Engineer: The target is the Bacteriophage T5 Orf172 DNA-binding domain-containing protein from Desulfobacterales bacterium.

Target sequence: MIYFIKSESGHVKIGFTNDKNINKRLSVIQCGNPYKLEILRLLEWEYDQEYEIKKHFEKHKVRGEWFNLNQEIIDYTENPYKFNKHVKVSINQLIKRLGAVRSVAEELGISERWVKDLASGKRRASNSLAVIIQLKLLGRI

Starting nanobody, numbered sequentially: EVQLVESGGGVVQPGGSLRLSCVASRIDYSLGLMAWYRQTPGNQRDWLATILKKGTTVYADSVKGRFTVSRDNAKNTVYLQMNSLRPEDTALYYCRDEEREYWGQGTLVTVSS

Modelled complex:
């Protein structure tokens, strides 16, 4: 799961955890931090998507996994599927899991050409298709 | 070339329900991956729900539990059942073919007392 943890210092930590109890992770981070921390957003997404999110916000990076909190990051956390069209990794993982482009096309109810274009990065997904690909990959649908 | 036609909009009191429909204008056009959106004046269109051809559904958090998307492939029709409507649900509602990026002209829903 990917987390965004806001600090009263005006910063946000963007990280990944396998821990099912995010409050344990928050408590660990809080122990070393003099500013009050709170969860800004949780995304039930894969580890490799954390890298893409951090790369997207790289110009706001301060140190380690800490970024300057700004309206761009706030807007992202409020509707991450609206801004996250980086499905190339996820669609290729789904192709690998299902064994063929045709199998993914049948599962999603879309053309094989569209699956190939998403896998190559020639097309970006709509927000709704990006959500569907993620949920299929996670086994949630 | 192909036109999506939404219908079922109207005026309803808070707490009320409406059922929207979306059809294609051509008999030979099969609806695929379909979604519902809504738009208020001066804002971008907001995604609400998507339905796969096989019937699997996905919802935005803002409407989960209140709105239900469904389809009847024999009638080539997609539906949006809207329950527990609130004044903030007042908008122009659109269906969209997600692959071909076709929009309908929209159907107006007004929720007011």
């Amino acid at each position: 799961m990917i987390y965004f943890i806001k600090s009263e210092s005006g910063h946000v930590k963007i990280g990944f955890t396998n821990d099912k109890n995010i409050n344990k992770r928050l408590s660990v981070i809080q122990c070393g931090n003099p500013y009050k921390l709170e969860i800004l957003r949780l995304l039930e997404w894969e580890y490799d998507q954390e890298y893409e999110i951090k790369k997207h916000f790289e110009k706001h990076k301060v140190r380690g996994e800490w970024f300057n909190l700004n309206q761009e990051i706030i807007d992202y956390t409020e509707n991450p599927y609206k801004f996250n069209k980086h499905v190339k990794v996820s669609i290729n993982q789904l192709i690998k899991r299902l064994g063929a482009v045709r199998s993914v096309a049948e599962e999603l109810g879309i053309s094989e050409r569209w699956v190939k274009d998403l896998a190559s990065g020639k097309r970006r997904a709509s927000n709704s298709l990006a959500v569907i690909i993620q949920l299929k990959l996670l086994g949630r649908i | 070339e192909v036109q999506l036609v939404e219908s079922g909009g109207g005026v309803v009191q808070p707490g009320g329900s409406l059922r929207l429909s979306c059809v294609a204008s051509r008999i030979d056009y099969s609806l695929g991956l379909m979604a519902w959106y809504r738009q208020t004046p001066g804002n971008q269109r907001d995604w609400l729900a998507t339905i796969l051809k096989k019937g699997t559904t996905v919802y935005a958090d803002s409407v989960k539990g209140r709105f239900t998307v469904s389809r009847d492939n024999a009638k080539n029709t997609v539906y949006l059942q809207m329950n527990s409507l609130r004044p903030e649900d007042t908008a122009l509602y659109y269906c969209r073919d997600e692959e071909r990026e076709y929009w309908g002209q929209g159907t107006l829903v007004t929720v007011s007392s």

Analyst: All structures and outcomes here are computed predictions about the binding interface, not measurements.

Engineer: The binder's CDR3 Glu99 hydrogen-bonds to target Ser111 and, through its backbone, Arg123, and rests against Trp114. What does Glu99His do to affinity?

Analyst: It reduces predicted affinity, and no reliable pose emerges. Histidine probably cannot reproduce glutamate's bonds to the side chain and backbone of target Ser111.

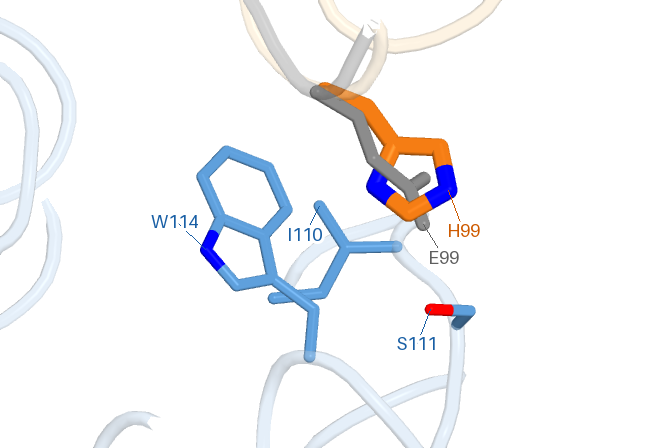
Glu99His overlaid on the parent's pose near target Ile110, Ser111 and Trp114, with the old side chain gray, the new orange and target residues blue. Throughout, dashed lines are the polar contacts of just the one model drawn; the description keeps to bonds found in a majority of the models.

Engineer: Leu33 in CDR1 contacts target Ile110, Trp114 and Leu129. Would Leu33Met tighten or loosen the grip?

Analyst: Likely neither, by prediction, so leucine stays. Methionine trades target Trp114 for Leu108, while binder Thr50 loses contact with target Ser128. Gains and losses may cancel.

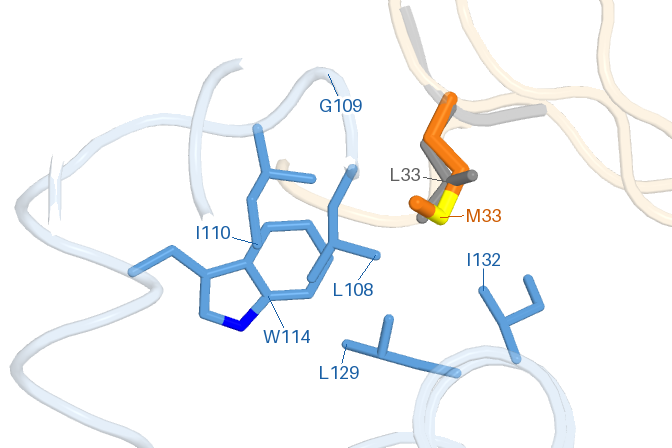
Leu33Met near target Leu108, Ile110, Trp114 and Leu129.

Engineer: Val58 in CDR2 touches target Ile132 and Leu135. Is Val58Ile affinity-enhancing, affinity-reducing or neutral?

Analyst: Affinity-enhancing in the model, so it enters the parent sequence. Isoleucine meets target Ser128, Val131 and Ile132, and its extra carbon probably fits this helix more snugly.

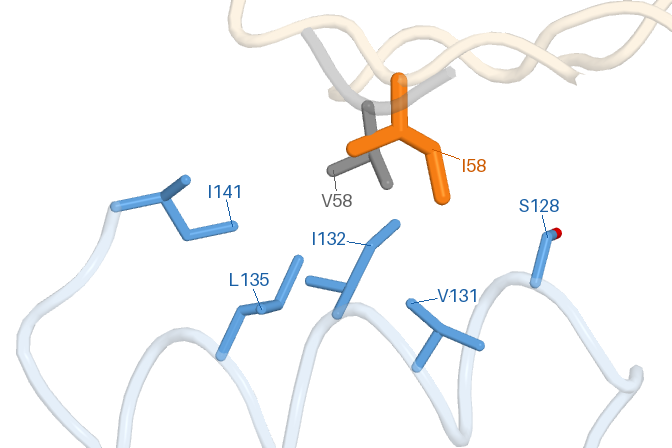
Val58Ile near target Ser128, Val131, Ile132 and Leu135.

Engineer: Binder Leu33 lies against the target's hydrophobic patch, Thr50 and Glu99 bond to target Ser128 and Ser111, and Arg96 grazes target Ser126. Does combining Leu33Val, Thr50Asn, Arg96Thr and Glu99Phe enhance affinity?

Analyst: No, predicted affinity is greatly diminished, with no dependable pose. Losing glutamate's hydrogen bonds may contribute, but no single substitution can be blamed.

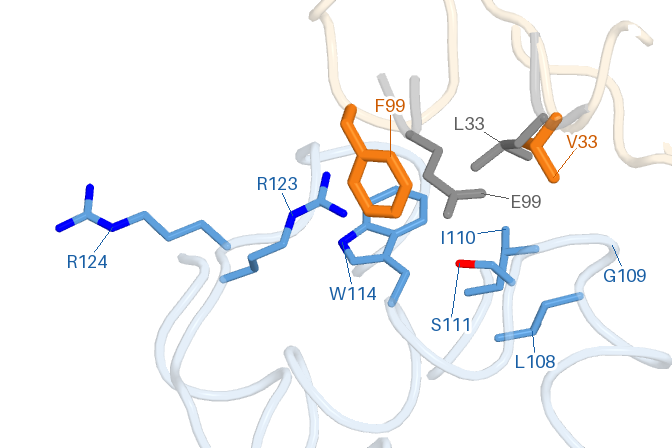
Glu99Phe and Leu33Val overlaid on the parent's pose near target Ile110, Ser111, Trp114 and Arg123.

Engineer: Leu33Tyr replaces the leucine against target Ile110, Trp114 and Leu129. Is this mutant a better binder than the parent sequence?

Analyst: No, it is predicted to be far poorer, and its placement is uncertain. The ring may be hard to accommodate among the present binder neighbours.

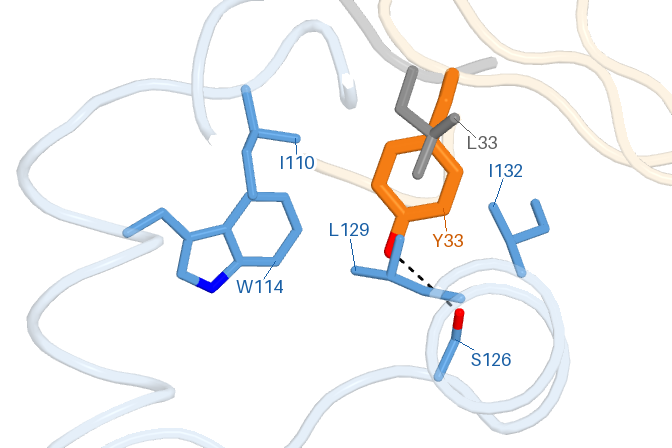
Leu33Tyr near target Ile110, Trp114 and Leu129.

Engineer: Thr50 in CDR2 touches and hydrogen-bonds to target Ser128. Should Thr50Ile go into affinity maturation?

Analyst: No; it seems to undermine modelled binding severely, leaving no trustworthy pose. Isoleucine lacks the hydroxyl and may be too bulky here.

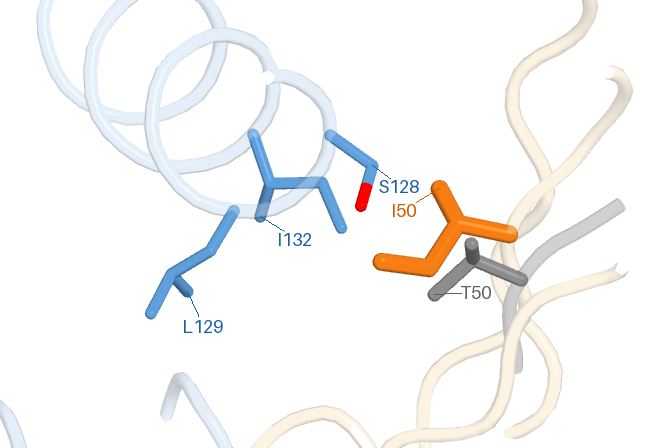
Thr50Ile near target Ser128, Leu129 and Ile132.

Engineer: What does Leu33Phe do to affinity, replacing that same leucine beside target Ile110, Trp114 and Leu129?

Analyst: It sharply reduces predicted affinity. Phenylalanine keeps those partners and adds target Ile132, so the contacts do not explain the loss.

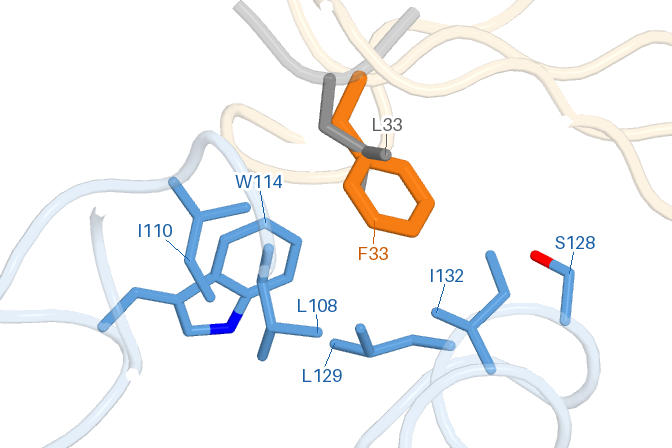
Leu33Phe near target Ile110, Trp114, Leu129 and Ile132.

Engineer: Glu98 in CDR3 hydrogen-bonds to target Ser126 and Ser128. Would Glu98Tyr tighten or loosen the grip?

Analyst: Loosen it greatly, in the prediction, with no convincing pose. A large ring probably suits these small polar partners less than a carboxylate does.

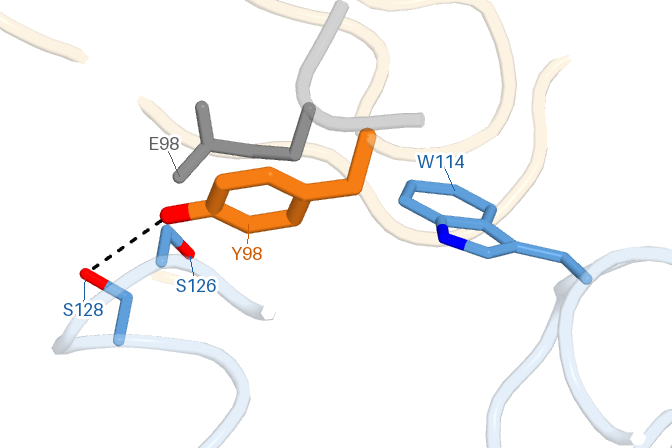
Glu98Tyr near target Trp114, Ser126 and Ser128.

Engineer: Binder Ile58 rests on target Ser128, Val131 and Ile132. How would you classify Ile58Ala?

Analyst: Strongly affinity-reducing, as computed, and the pose is unresolved. Alanine is probably too short to cover the helix, consistent with isoleucine outdoing valine.

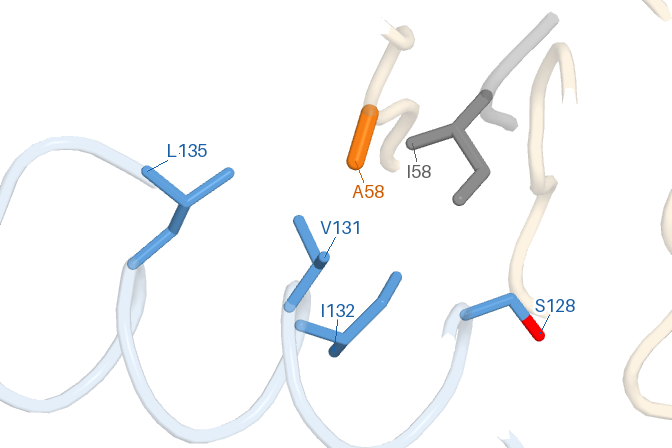
Ile58Ala near target Ser128, Val131 and Ile132.

Engineer: Gly32 in CDR1 only brushes target Gly109. Does Gly32Asn show enhanced affinity over the parent sequence?

Analyst: No, predicted affinity is diminished. Asparagine makes the same faint contact, which leaves the decline unexplained.

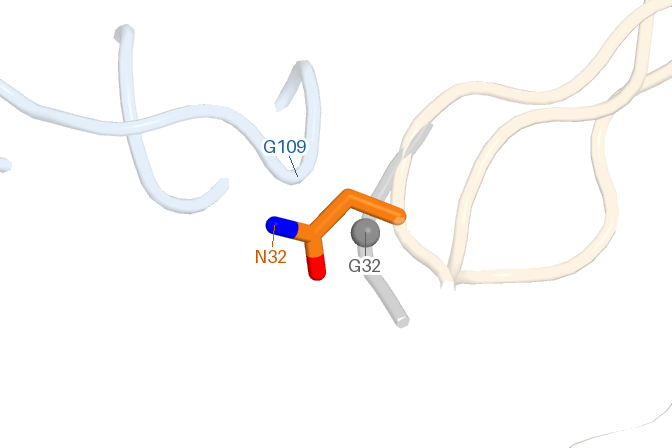
Gly32Asn near target Gly109.

Engineer: Binder Gly32 and Lys53 graze target Gly109, Lys54 bonds to target Glu106's backbone, and Thr56 touches target Ile141. Do Gly32Asn, Lys53Arg, Lys54Arg and Thr56Tyr together make a better binder?

Analyst: No, a much poorer one by prediction, without a reliable pose. Gly32Asn is unfavorable alone, and the bulkier CDR2 side chains may add to the cost.

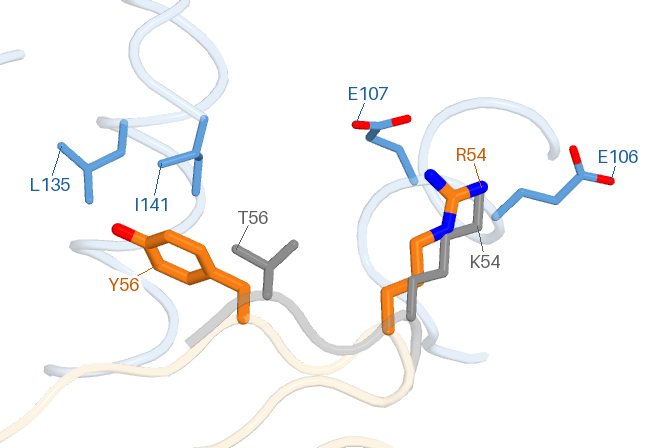
Lys54Arg and Thr56Tyr near target Glu106, Glu107, Leu135 and Ile141.

Engineer: With Ile58 in the parent sequence, Glu99 still engages target Ser111, Trp114 and Arg123. Should Glu99His go into maturation in this background?

Analyst: No; it seems to undermine predicted binding badly. Again no clear pose forms, suggesting that glutamate's bonds to target Ser111 help anchor the binder.

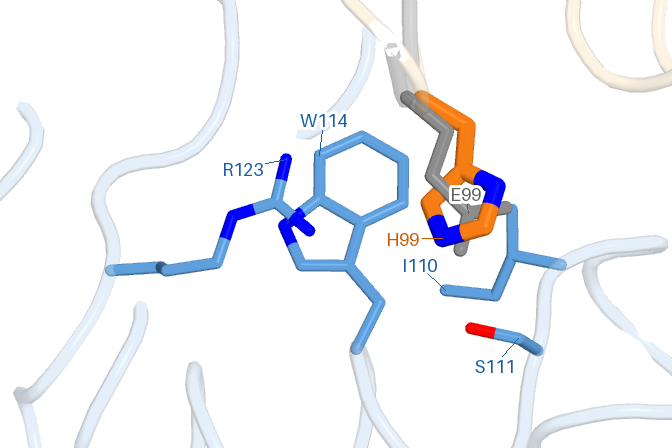
Glu99His overlaid on the parent's pose near target Ser111, Trp114 and Arg123.

Engineer: Leu52 in CDR2 leans on target Ile132. What does Leu52Asn do to affinity?

Analyst: It raises predicted affinity and joins Ile58 in the parent sequence. Asparagine hydrogen-bonds to target Leu108's backbone and nestles against Leu108 and Gly109. Its amide probably suits the backbone exposed where the helix gives way to a loop.

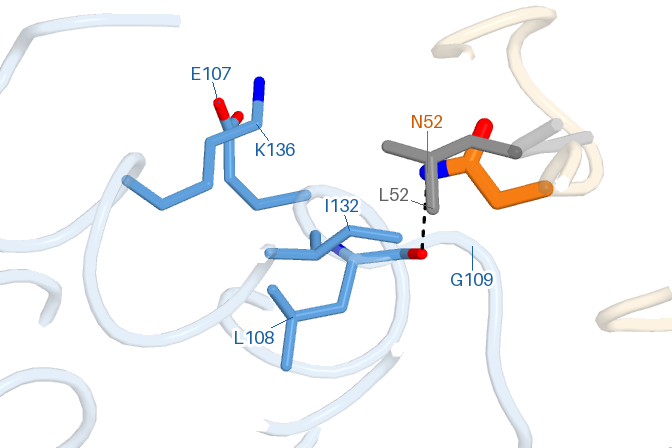
Leu52Asn near target Leu108, Gly109 and Ile132.

Engineer: Binder Leu33 now touches target Trp114 and Leu129. Would Leu33Tyr tighten or loosen this parent's grip?

Analyst: Loosen it, the model says. Yet tyrosine adds target Ile110 and Ile132 and hydrogen-bonds to Ser128 and the Leu129 backbone, while binder Lys53 and Lys54 gain contact with target Gly109. Lys54 loses its salt bridge to target Glu107, which may offset some of those gains.

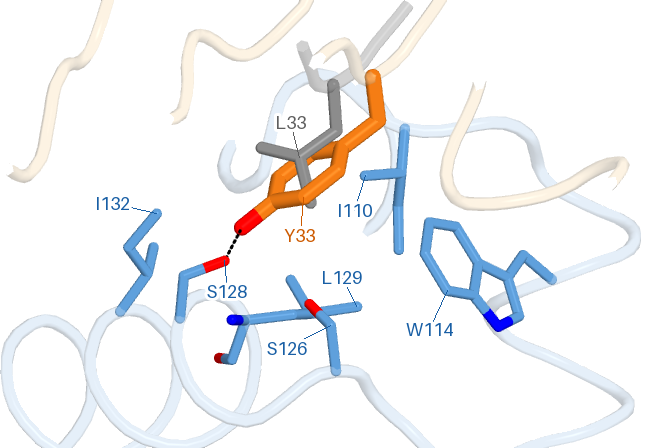
Leu33Tyr near target Ile110, Trp114, Ser128, Leu129 and Ile132.

Engineer: Binder Glu98 now only skims target Trp114, Ser126 and Ser128. How would you classify Glu98Asp?

Analyst: Affinity-reducing, by prediction. Aspartate touches and hydrogen-bonds to target Ser126, but binder Lys54 ends up near target Lys136, and that repulsion may outweigh the bond.

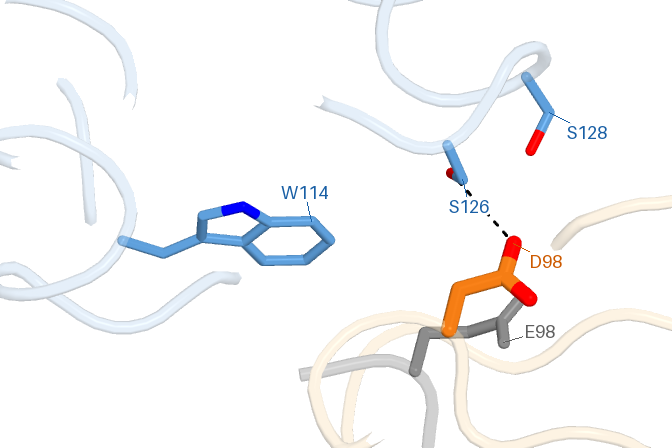
Glu98Asp near target Trp114, Ser126 and Ser128.

Engineer: Binder Thr50 still bonds to target Ser128. Does Thr50Trp show enhanced affinity?

Analyst: No, computed affinity is greatly diminished, with no credible pose. As with isoleucine, there is probably too little room for a larger side chain.

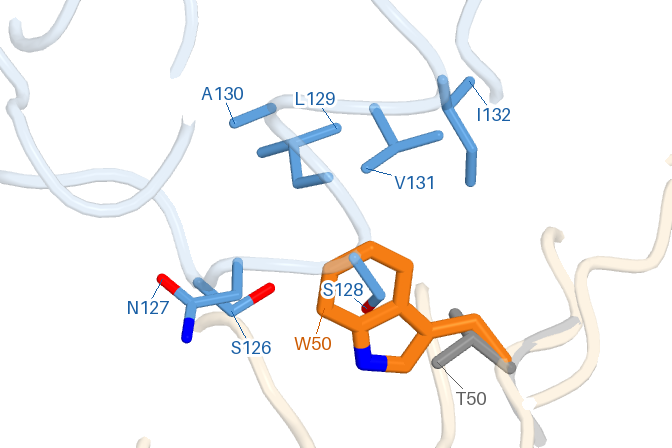
Thr50Trp overlaid on the parent's pose near target Asn127, Ser128, Leu129 and Ile132.

Engineer: Binder Leu33 contacts target Trp114 and Leu129, Thr50 bonds to target Ser128, Glu98 skims the surface around target Ser126, and Arg100 has no steady partner. Is the mutant with Leu33Tyr, Thr50Pro, Glu98Asp and Arg100Ala a better binder?

Analyst: Yes, it is predicted to be better, and it becomes the parent sequence. Tyr33 covers target Ile110, Trp114, Leu129 and Ile132 and bonds to Ser128 and the Leu129 backbone. Pro50 rests on target Ser128, and Asp98 bonds to target Ser126.

Elsewhere, binder Glu101 gains a salt bridge to target Arg123, and framework Trp47 reaches target Asn127. Binder Lys54 trades target Glu107 for the Glu106 backbone, and Ile58 leaves target Ser128. Leu33Tyr and Glu98Asp each lose alone, so the substitutions appear to depend on one another. Proline might make room for the ring, but no mutant isolates that.

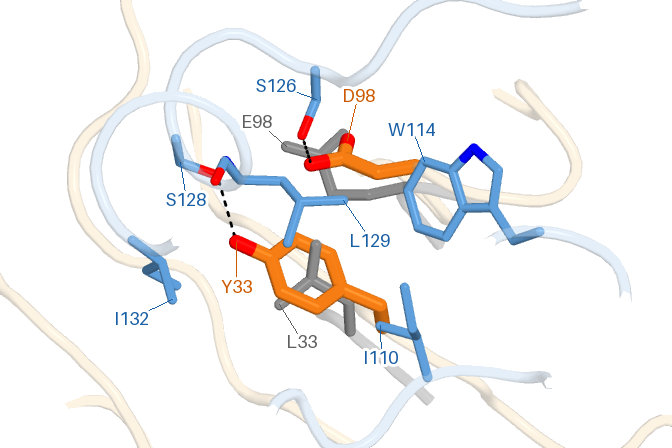
Leu33Tyr and Glu98Asp near target Trp114, Ser126, Ser128 and Leu129.

Engineer: Binder Asn52 and Lys54 bond to the backbone of target Leu108 and Glu106, and binder Asp98 and Glu99 to target Ser126 and Ser111. Should Asn52Met, Lys54His, Asp98Val and Glu99Ile go into maturation together?

Analyst: No; they seem to undermine predicted binding heavily, and no firm pose remains. Replacing so many hydrogen-bonding side chains is the likely cause, though their shares cannot be separated.

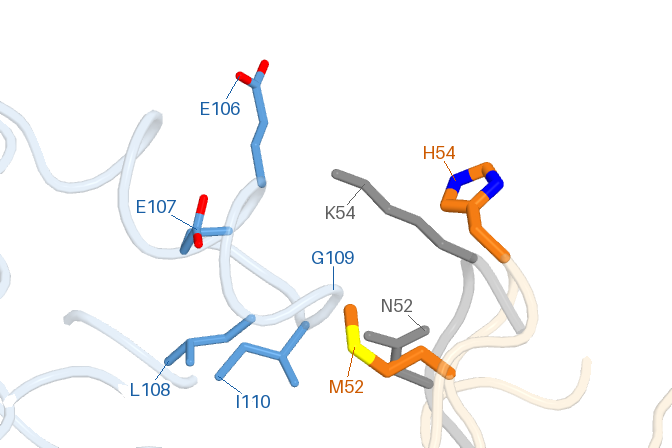
Asn52Met and Lys54His overlaid on the parent's pose near target Glu106, Glu107, Leu108 and Gly109.

Engineer: Which design is best overall?

Analyst: The one carrying Leu33Tyr, Thr50Pro, Leu52Asn, Val58Ile, Glu98Asp and Arg100Ala. It is predicted to bind far better than the start, with a confidently modelled interface.

Final sequence: EVQLVESGGGVVQPGGSLRLSCVASRIDYSLGYMAWYRQTPGNQRDWLAPINKKGTTIYADSVKGRFTVSRDNAKNTVYLQMNSLRPEDTALYYCRDDEAEYWGQGTLVTVSS

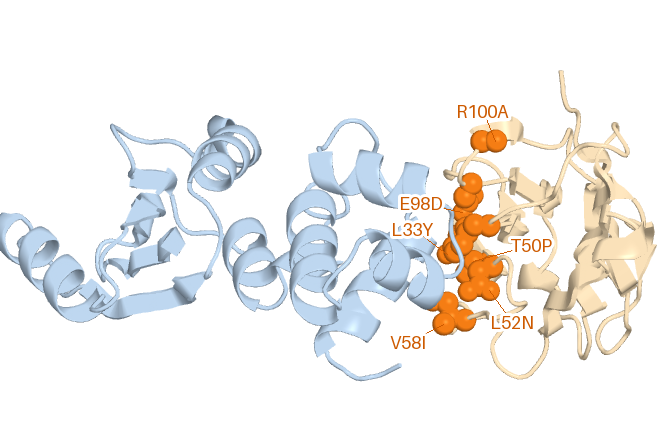
The final complex, target pale blue and binder pale orange, with side chains that differ from the start as orange spheres.

Engineer: What does this target want from a binder?

Analyst: The predictions favor hydrophobic packing bordered by hydrogen bonds. Binder Ile58 covers target Val131 and Ile132, while position 33 fills the patch around target Trp114 and Leu129. Leucine or methionine serves there, and tyrosine is favored only in the combination with Pro50, Asp98 and Ala100. Position 50 needs a compact residue, sharing target Ser128 with binder Trp47.

Around that core, they favor binder Asn52, Lys53 and Lys54 bonding to the target's backbone, and acidic residues at 98, 99 and 101 facing target Ser126, Ser111 and Arg123. They disfavor bulk at 50, alanine at 58, asparagine at 32, tyrosine at 98, replacing Glu99, and introducing an aromatic ring at 33 on its own.